The target was an alpha/beta hydrolase family protein from Streptomyces.

Target sequence: MSSLRFTTESSSDGILERDFTVGDIPGVLWSPASAGPAPLVLMGHGGGADKRHRAMVGRARLLVTRCGFHAAVIDAPGHGDRPRSARDEEDVAALRRAQAAGSPEAPAVVPYNVRLAEQAVPEYRATLDALQELPDMDER

Starting binder: MTEDEFKEALARILEYDDFDDGDVVYFFVIPRRNRNGNPVLVAVIMDFPADSPEERAAYQRVIERFEEDLSD

All structures and effects on binding were computed, not measured, and each outcome reflects how a structure prediction model rated the interface.

## Mutant 1: M1F+E54Q+A58V

In the starting binder, M1 lay against target F69, E54 grazed target V110, and A58 contacted target V114. Predicted affinity was about the same, so the start remained the running best. Binder F1 kept the contact of M1, Q54 had no stable partner, and V58 only brushed target V110 and V114. The larger hydrophobic side chains apparently added little.

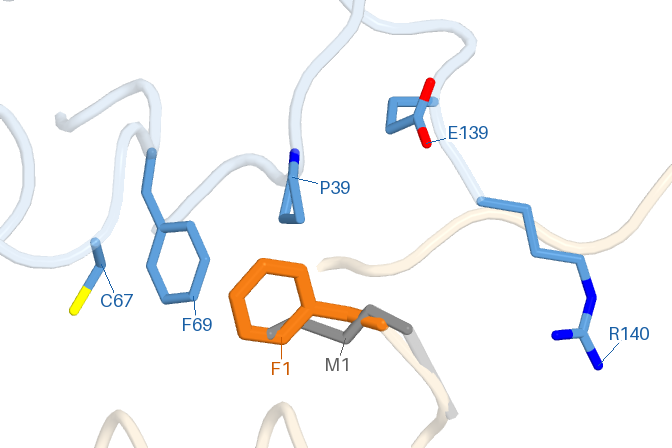
Binder M1F near target P39, F69 and E139, with the old side chain in gray, the new one in orange and target residues in blue. Each close-up shows one of several predicted models, with close polar atoms joined by dashes; the text follows the consensus of the predictions, so the two can differ.

## Mutant 2: N34F+I45F

Binder N34 hydrogen-bonded to target D138. Binder I45, in strand 2, contacted target V41, M43 and R59 and formed backbone hydrogen bonds with L42 and G44. The mutant scored far below the running best. Binder F34 touched target M137 and D138 without the hydrogen bond, while F45 kept its backbone pairing but lost target M43. A rigid ring may fit poorly beside the paired strands, although either replacement could have been responsible.

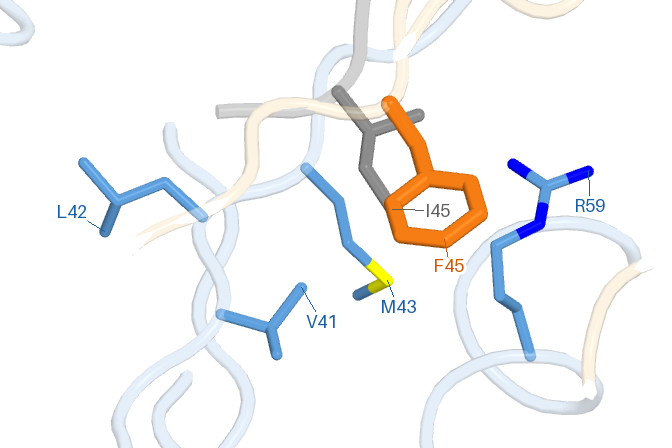
Binder I45F with target V41, L42, M43 and R59.

## Mutant 3: R35N+P49A+R61N

Binder R35 formed a salt bridge with target E133, P49 rested on target N113, and R61 had no regular partner. The prediction was essentially unchanged, and the replacements were not kept. None of the new residues engaged the target, but binder D47 gained a backbone bond to target G44, and binder R65 a salt bridge to target E118. The lost contacts were probably dispensable or offset.

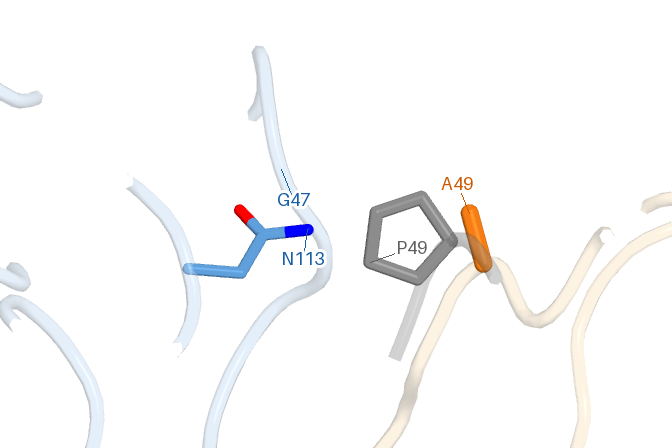
Binder P49A with target G47 and N113.

## Mutant 4: F6P+V42A

Binder F6, in helix 1, covered target P39, V41 and F69, and V42, in strand 2, contacted target L128. Predicted affinity was much lower. Binder A42 still reached target L128, whereas P6 only grazed target F69. Proline removes the aromatic surface and tends to disrupt helices, making F6P the likelier cause.

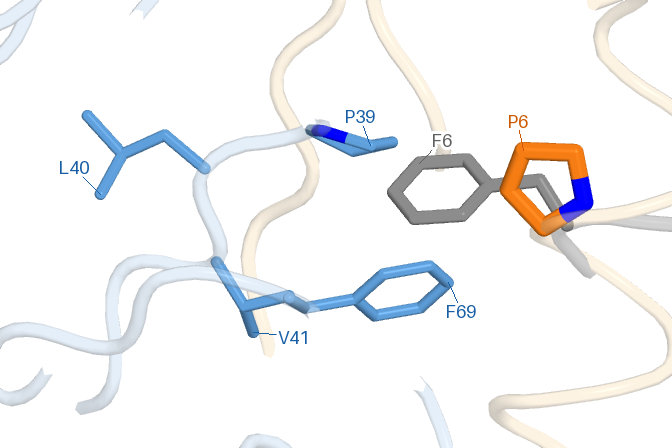
Binder F6P with target P39, V41 and F69.

## Mutant 5: A43Q+E54M

The backbone of binder A43 paired with target L40 and L42, while binder E54 lightly touched target V110. This mutant was a far poorer predicted binder. It settled in a different position, with Q43 bonding to the backbone of target L42 and G44 and contacting M43. Binder M54 had no lasting contact. Glutamine may have been too large for the original strand pairing.

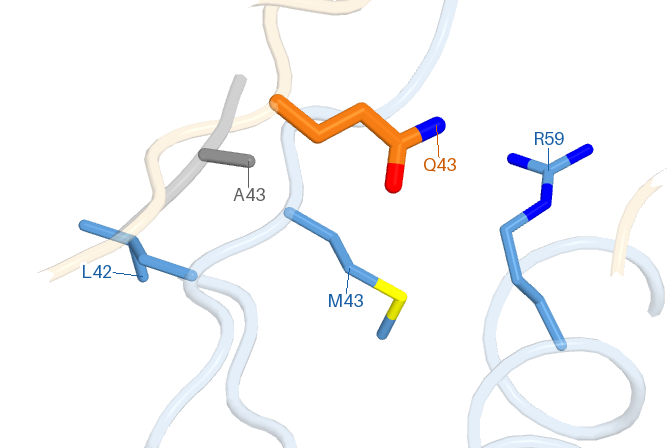
Binder A43Q with target L42, M43 and R59, the old binder overlaid on the new pose.

## Mutant 6: L41I+V62I

Binder L41, in strand 2, contacted target P39 and E139 and paired with the L40 backbone. Binder V62, in helix 2, touched target A117. The mutant came out behind in the prediction. Binder I41 lost target E139, I62 added target V114, and L10 lost target F69. Isoleucine may have altered the fit, but the contacts did not single out a cause.

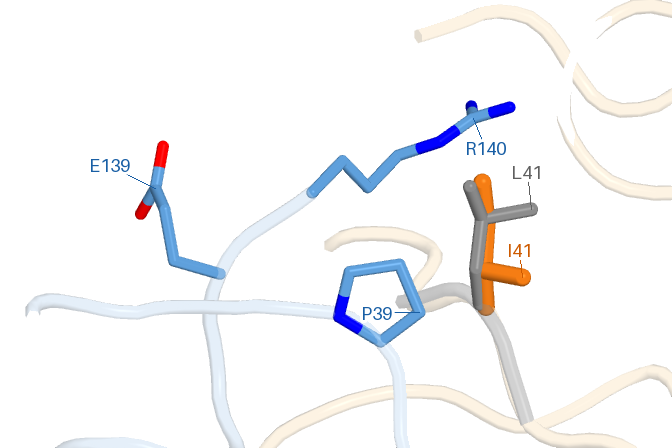
Binder L41I with target P39, E139 and R140.

## Mutant 7: F6M+M46F

Binder F6 sat on target P39, V41 and F69, and binder M46 on target Y124. Together the replacements were predicted to weaken binding. Binder M6 no longer reached target V41, while F46 kept target Y124 and added G44. Neighboring binder V44 and I45 lost target Y124 and M43, respectively. Thinner coverage at position 6 or crowding along the strand could explain the decline.

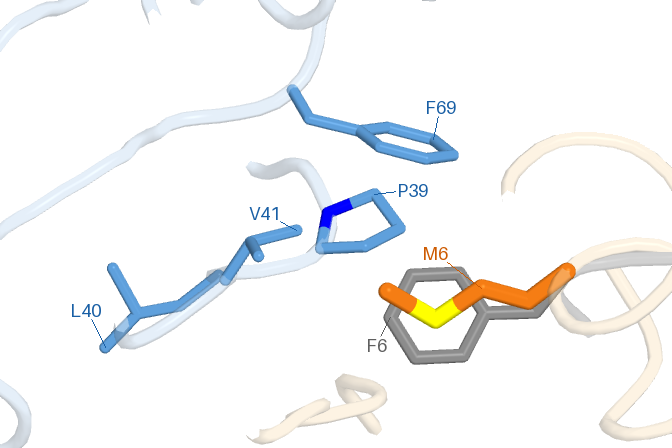
Binder F6M with target P39, V41 and F69.

## Mutant 8: R35M+F48S

Binder R35 paired with the charge of target E133, and binder F48 skimmed target A117. The mutant scored level with the running best and was not kept. Binder M35 gave up the salt bridge for marginal contact with target D138, and S48 had no stable partner. As in mutant 3, that salt bridge seemed expendable.

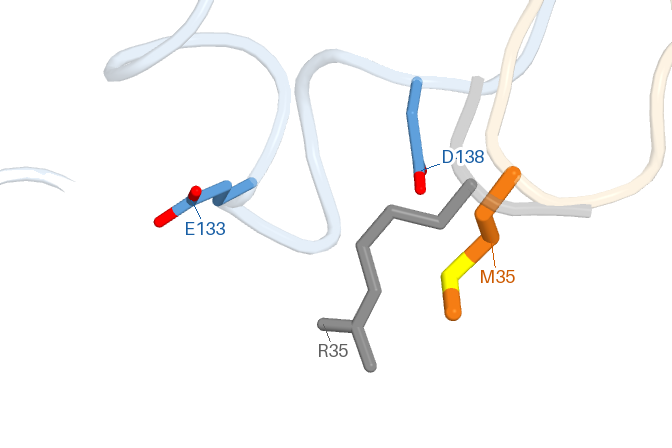
Binder R35M with target E133 and D138.

## Mutant 9: M1F+D17R+R33I

Binder M1 contacted target F69, D17 formed a salt bridge with target R59, and R33 brushed target Q132. Predicted affinity hardly moved, leaving the running best in place. Binder F1 and I33 kept the old contacts, but R17 lost the bridge, and binder L41 lost its contacts with target P39 and L40. Tolerance of the charge reversal suggested that the bridge contributed little, although new contacts from binder F19 to target A55 and G58 may have compensated.

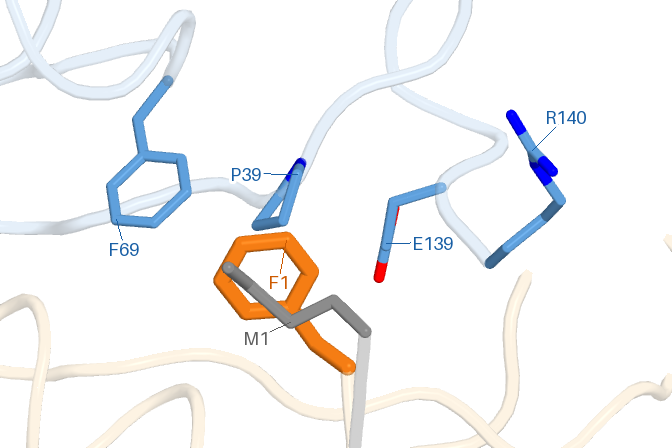
Binder M1F with target P39, F69, E139 and R140.

## Mutant 10: N34H+L41G

Binder N34 hydrogen-bonded to target D138, and the binder L41 side chain lay against target P39 and E139. The mutant fell far behind in the prediction. Binder H34 touched target D138 without a hydrogen bond, and G41 retained only its backbone pairing with target L40. Glycine removes side-chain contacts and favors strands poorly, a plausible cause, though the lost hydrogen bond may also have mattered.

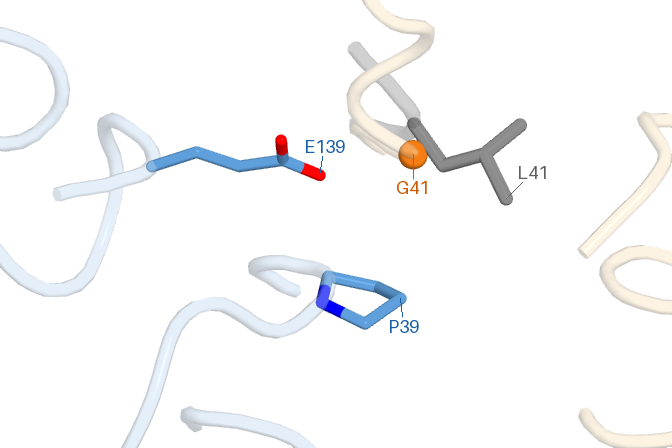
Binder L41G with target P39 and E139.

## Mutant 11: E55L+D69E

In binder helix 2, E55 contacted target V110 and hydrogen-bonded to N113, while D69 only just reached target V121 and R125. The mutant was a better predicted binder and became the running best, carrying both replacements forward. Binder L55 kept target V110 without the hydrogen bond. Binder E69 rested on target V121 and made a backbone-mediated hydrogen bond with R125. Leucine probably suited the nonpolar valine, and glutamate offered longer reach, but neither was tested alone.

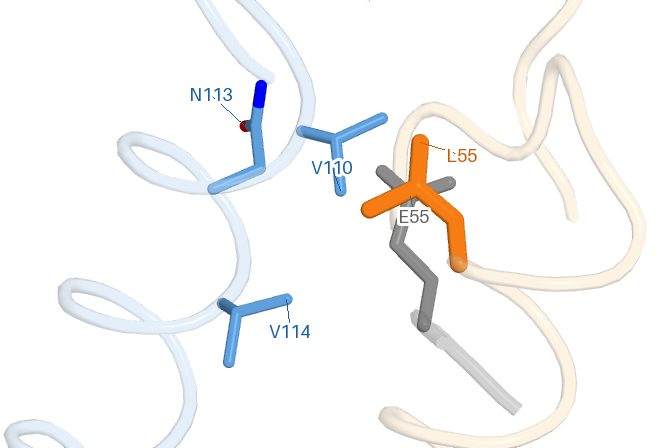
Binder E55L with target V110, N113 and V114.

## Mutant 12: F19P+N36R+A58N

In the binder loops, F19 had no consistent partner and N36 grazed target D138. Binder A58 lightly touched target V114. Predicted affinity was higher, and all three replacements entered the running best. Binder P19 brushed target R54, A55 and R59, R36 brushed target E139, and N58 sat more fully on target V114. Binder D20 gained a hydrogen bond to target H53, and E69 a salt bridge to target R125. Proline may have stiffened its loop, and arginine may suit the acidic target residues nearby, but their shares were unresolved.

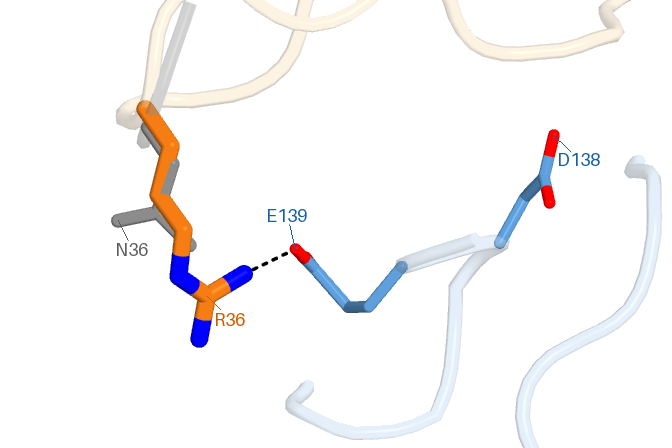
Binder N36R with target D138 and E139.

## Mutant 13: V44F+D47N

Binder V44 contacted target L42, while D47 made a backbone bond with target G44 and a salt bridge with R59. The mutant scored on a par with the running best and was not kept. Binder F44 spread across target L42, M43, G44 and Y124, but helix 2 lost contacts with target V110 and V114, perhaps canceling the gain. Binder N47 kept the backbone bond and hydrogen-bonded to target R59, suggesting that a charge was not essential here.

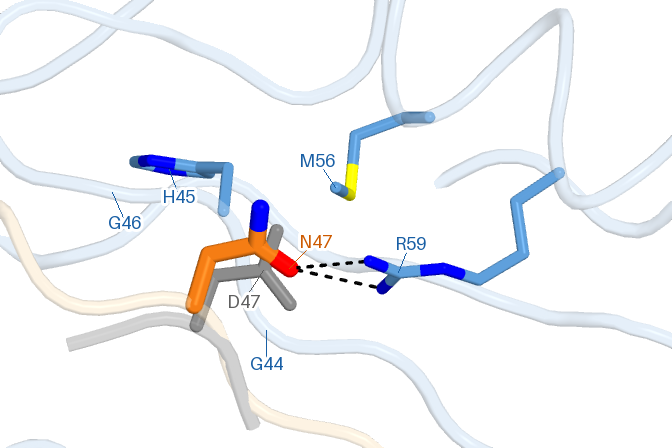
Binder D47N with target G44, M56 and R59.

## Mutant 14: A9R+A43S+I45T

Binder A9 touched target F69. Binder A43 and I45 paired with the target backbone at L40, L42 and G44, with I45 also contacting target V41 and R59. The combination was predicted to weaken binding greatly. The binder moved, with S43 now paired to target L42 and G44, and T45 bonded to target G44 and lying against H45 and G46. Binder R9 hydrogen-bonded to the target C67 backbone. The slippage resembled mutant 5, suggesting that polar side chains on this strand face disturb its alignment.

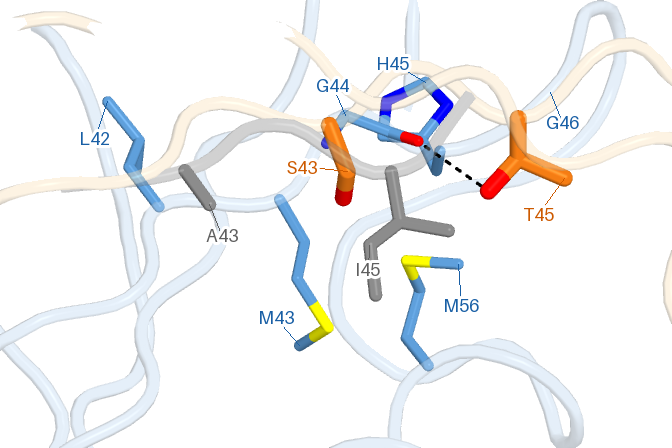
Binder I45T and A43S with target L42, G44, H45 and G46, the old binder overlaid on the new pose.

## Mutant 15: F6L+L14F+Y16P

Along binder helix 1, F6 covered target P39, V41 and F69, L14 grazed target R59, and Y16 lay on target L62 and R66. The mutant scored far below the running best. Binder F14 made fuller contact with target R59, but L6 missed target V41 and P16 lost both of the tyrosine's partners. Removing these rings and placing proline in the helix probably outweighed any gain.

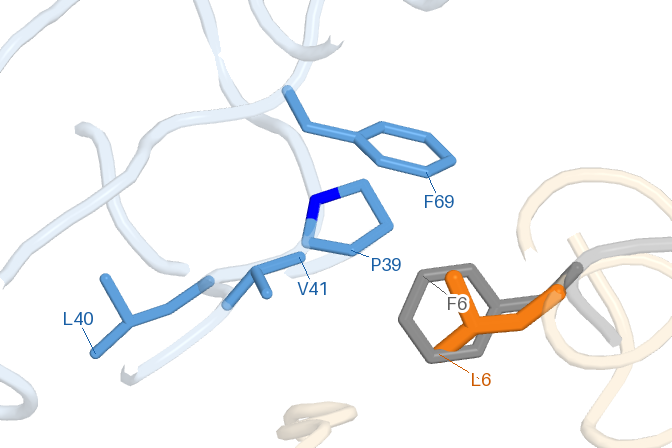
Binder F6L with target P39, V41 and F69.

## Mutant 16: D17F+D20N+I45V

Binder D17 formed a salt bridge with target R59, D20 hydrogen-bonded to target H53, and I45 contacted target V41 and R59. Predicted affinity was lower. Binder F17 lay against target G58, R59 and L62, and N20 switched to the target G47 backbone. Binder V45 kept its strand pairing but traded its side-chain partners for target M43, and binder D18 lost target R54. Either the shorter strand residue or a less acidic loop facing these arginines could have been responsible.

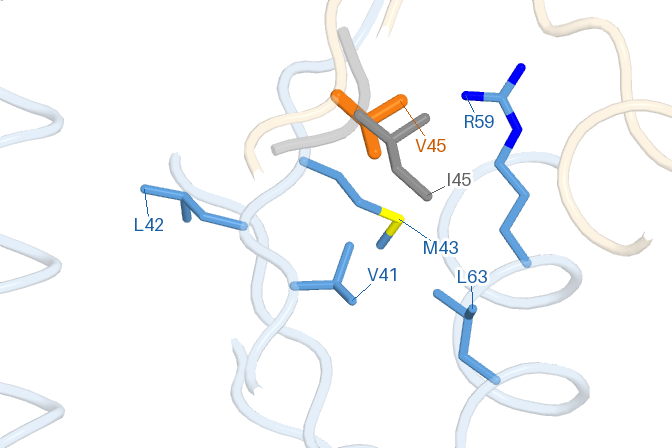
Binder I45V with target V41, M43 and R59.

## Mutant 17: V25L+D47E

Binder V25, in strand 1, skimmed target R59, while D47 bridged to that arginine and paired with the target G44 backbone. The mutant was a poorer predicted binder. Binder L25 contacted target R59 more fully. Binder E47 kept the salt bridge and touched target G46 but lost the backbone bond, and binder D18 lost target R54. Added bulk around target R59 may have displaced neighboring interactions.

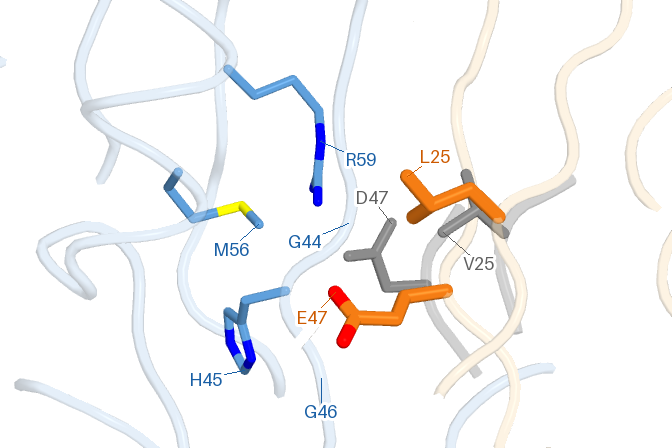
Binder D47E and V25L with target G44, G46 and R59.

## The overall best design

Mutant 12 was the best design and came out ahead of the start, with a confidently predicted interface. It carried F19P+N36R+E55L+A58N+D69E.

Final sequence: MTEDEFKEALARILEYDDPDDGDVVYFFVIPRRNRRGNPVLVAVIMDFPADSPELRANYQRVIERFEEELSD

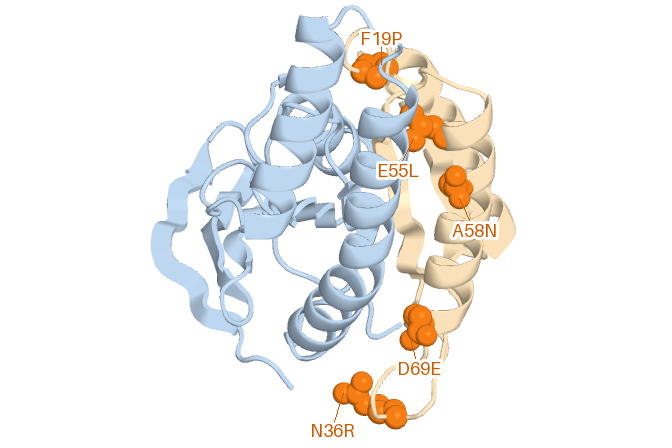
The final complex, with the target in pale blue, the binder in pale orange and side chains that differ from the start as orange spheres.

## What the predictions favored

The predictions favored a binder strand paired with the target backbone from L40 to G44, flanked by two helices. Because replacements always came in groups, preferences at single positions are inferences. The binder strand did best with leucine at 41, a small alanine at 43 and isoleucine at 45. At 47, a short aspartate or asparagine suited target R59.

In binder helix 1, phenylalanine at 6 was the only residue tried that spanned target P39, V41 and F69, while I13 and Y16 covered target L62 and R66. Binder helix 2 followed the target surface from V110 to L128, and the favored combination placed leucine at 55, asparagine at 58 and glutamate at 69, the last beside target R125. The preferred binder loops had acidic residues around P19, facing target H53, R54 and R59, and arginine at 36. Binder positions 1, 35, 48, 49 and 61 tolerated the replacements tried.

The predictions argued against proline at binder 6 or 16, glycine at 41, polar residues at 43, and larger, smaller or polar substitutes for I45. Rings at binder 34 and glutamate at 47 also appeared only in poorer predicted binders.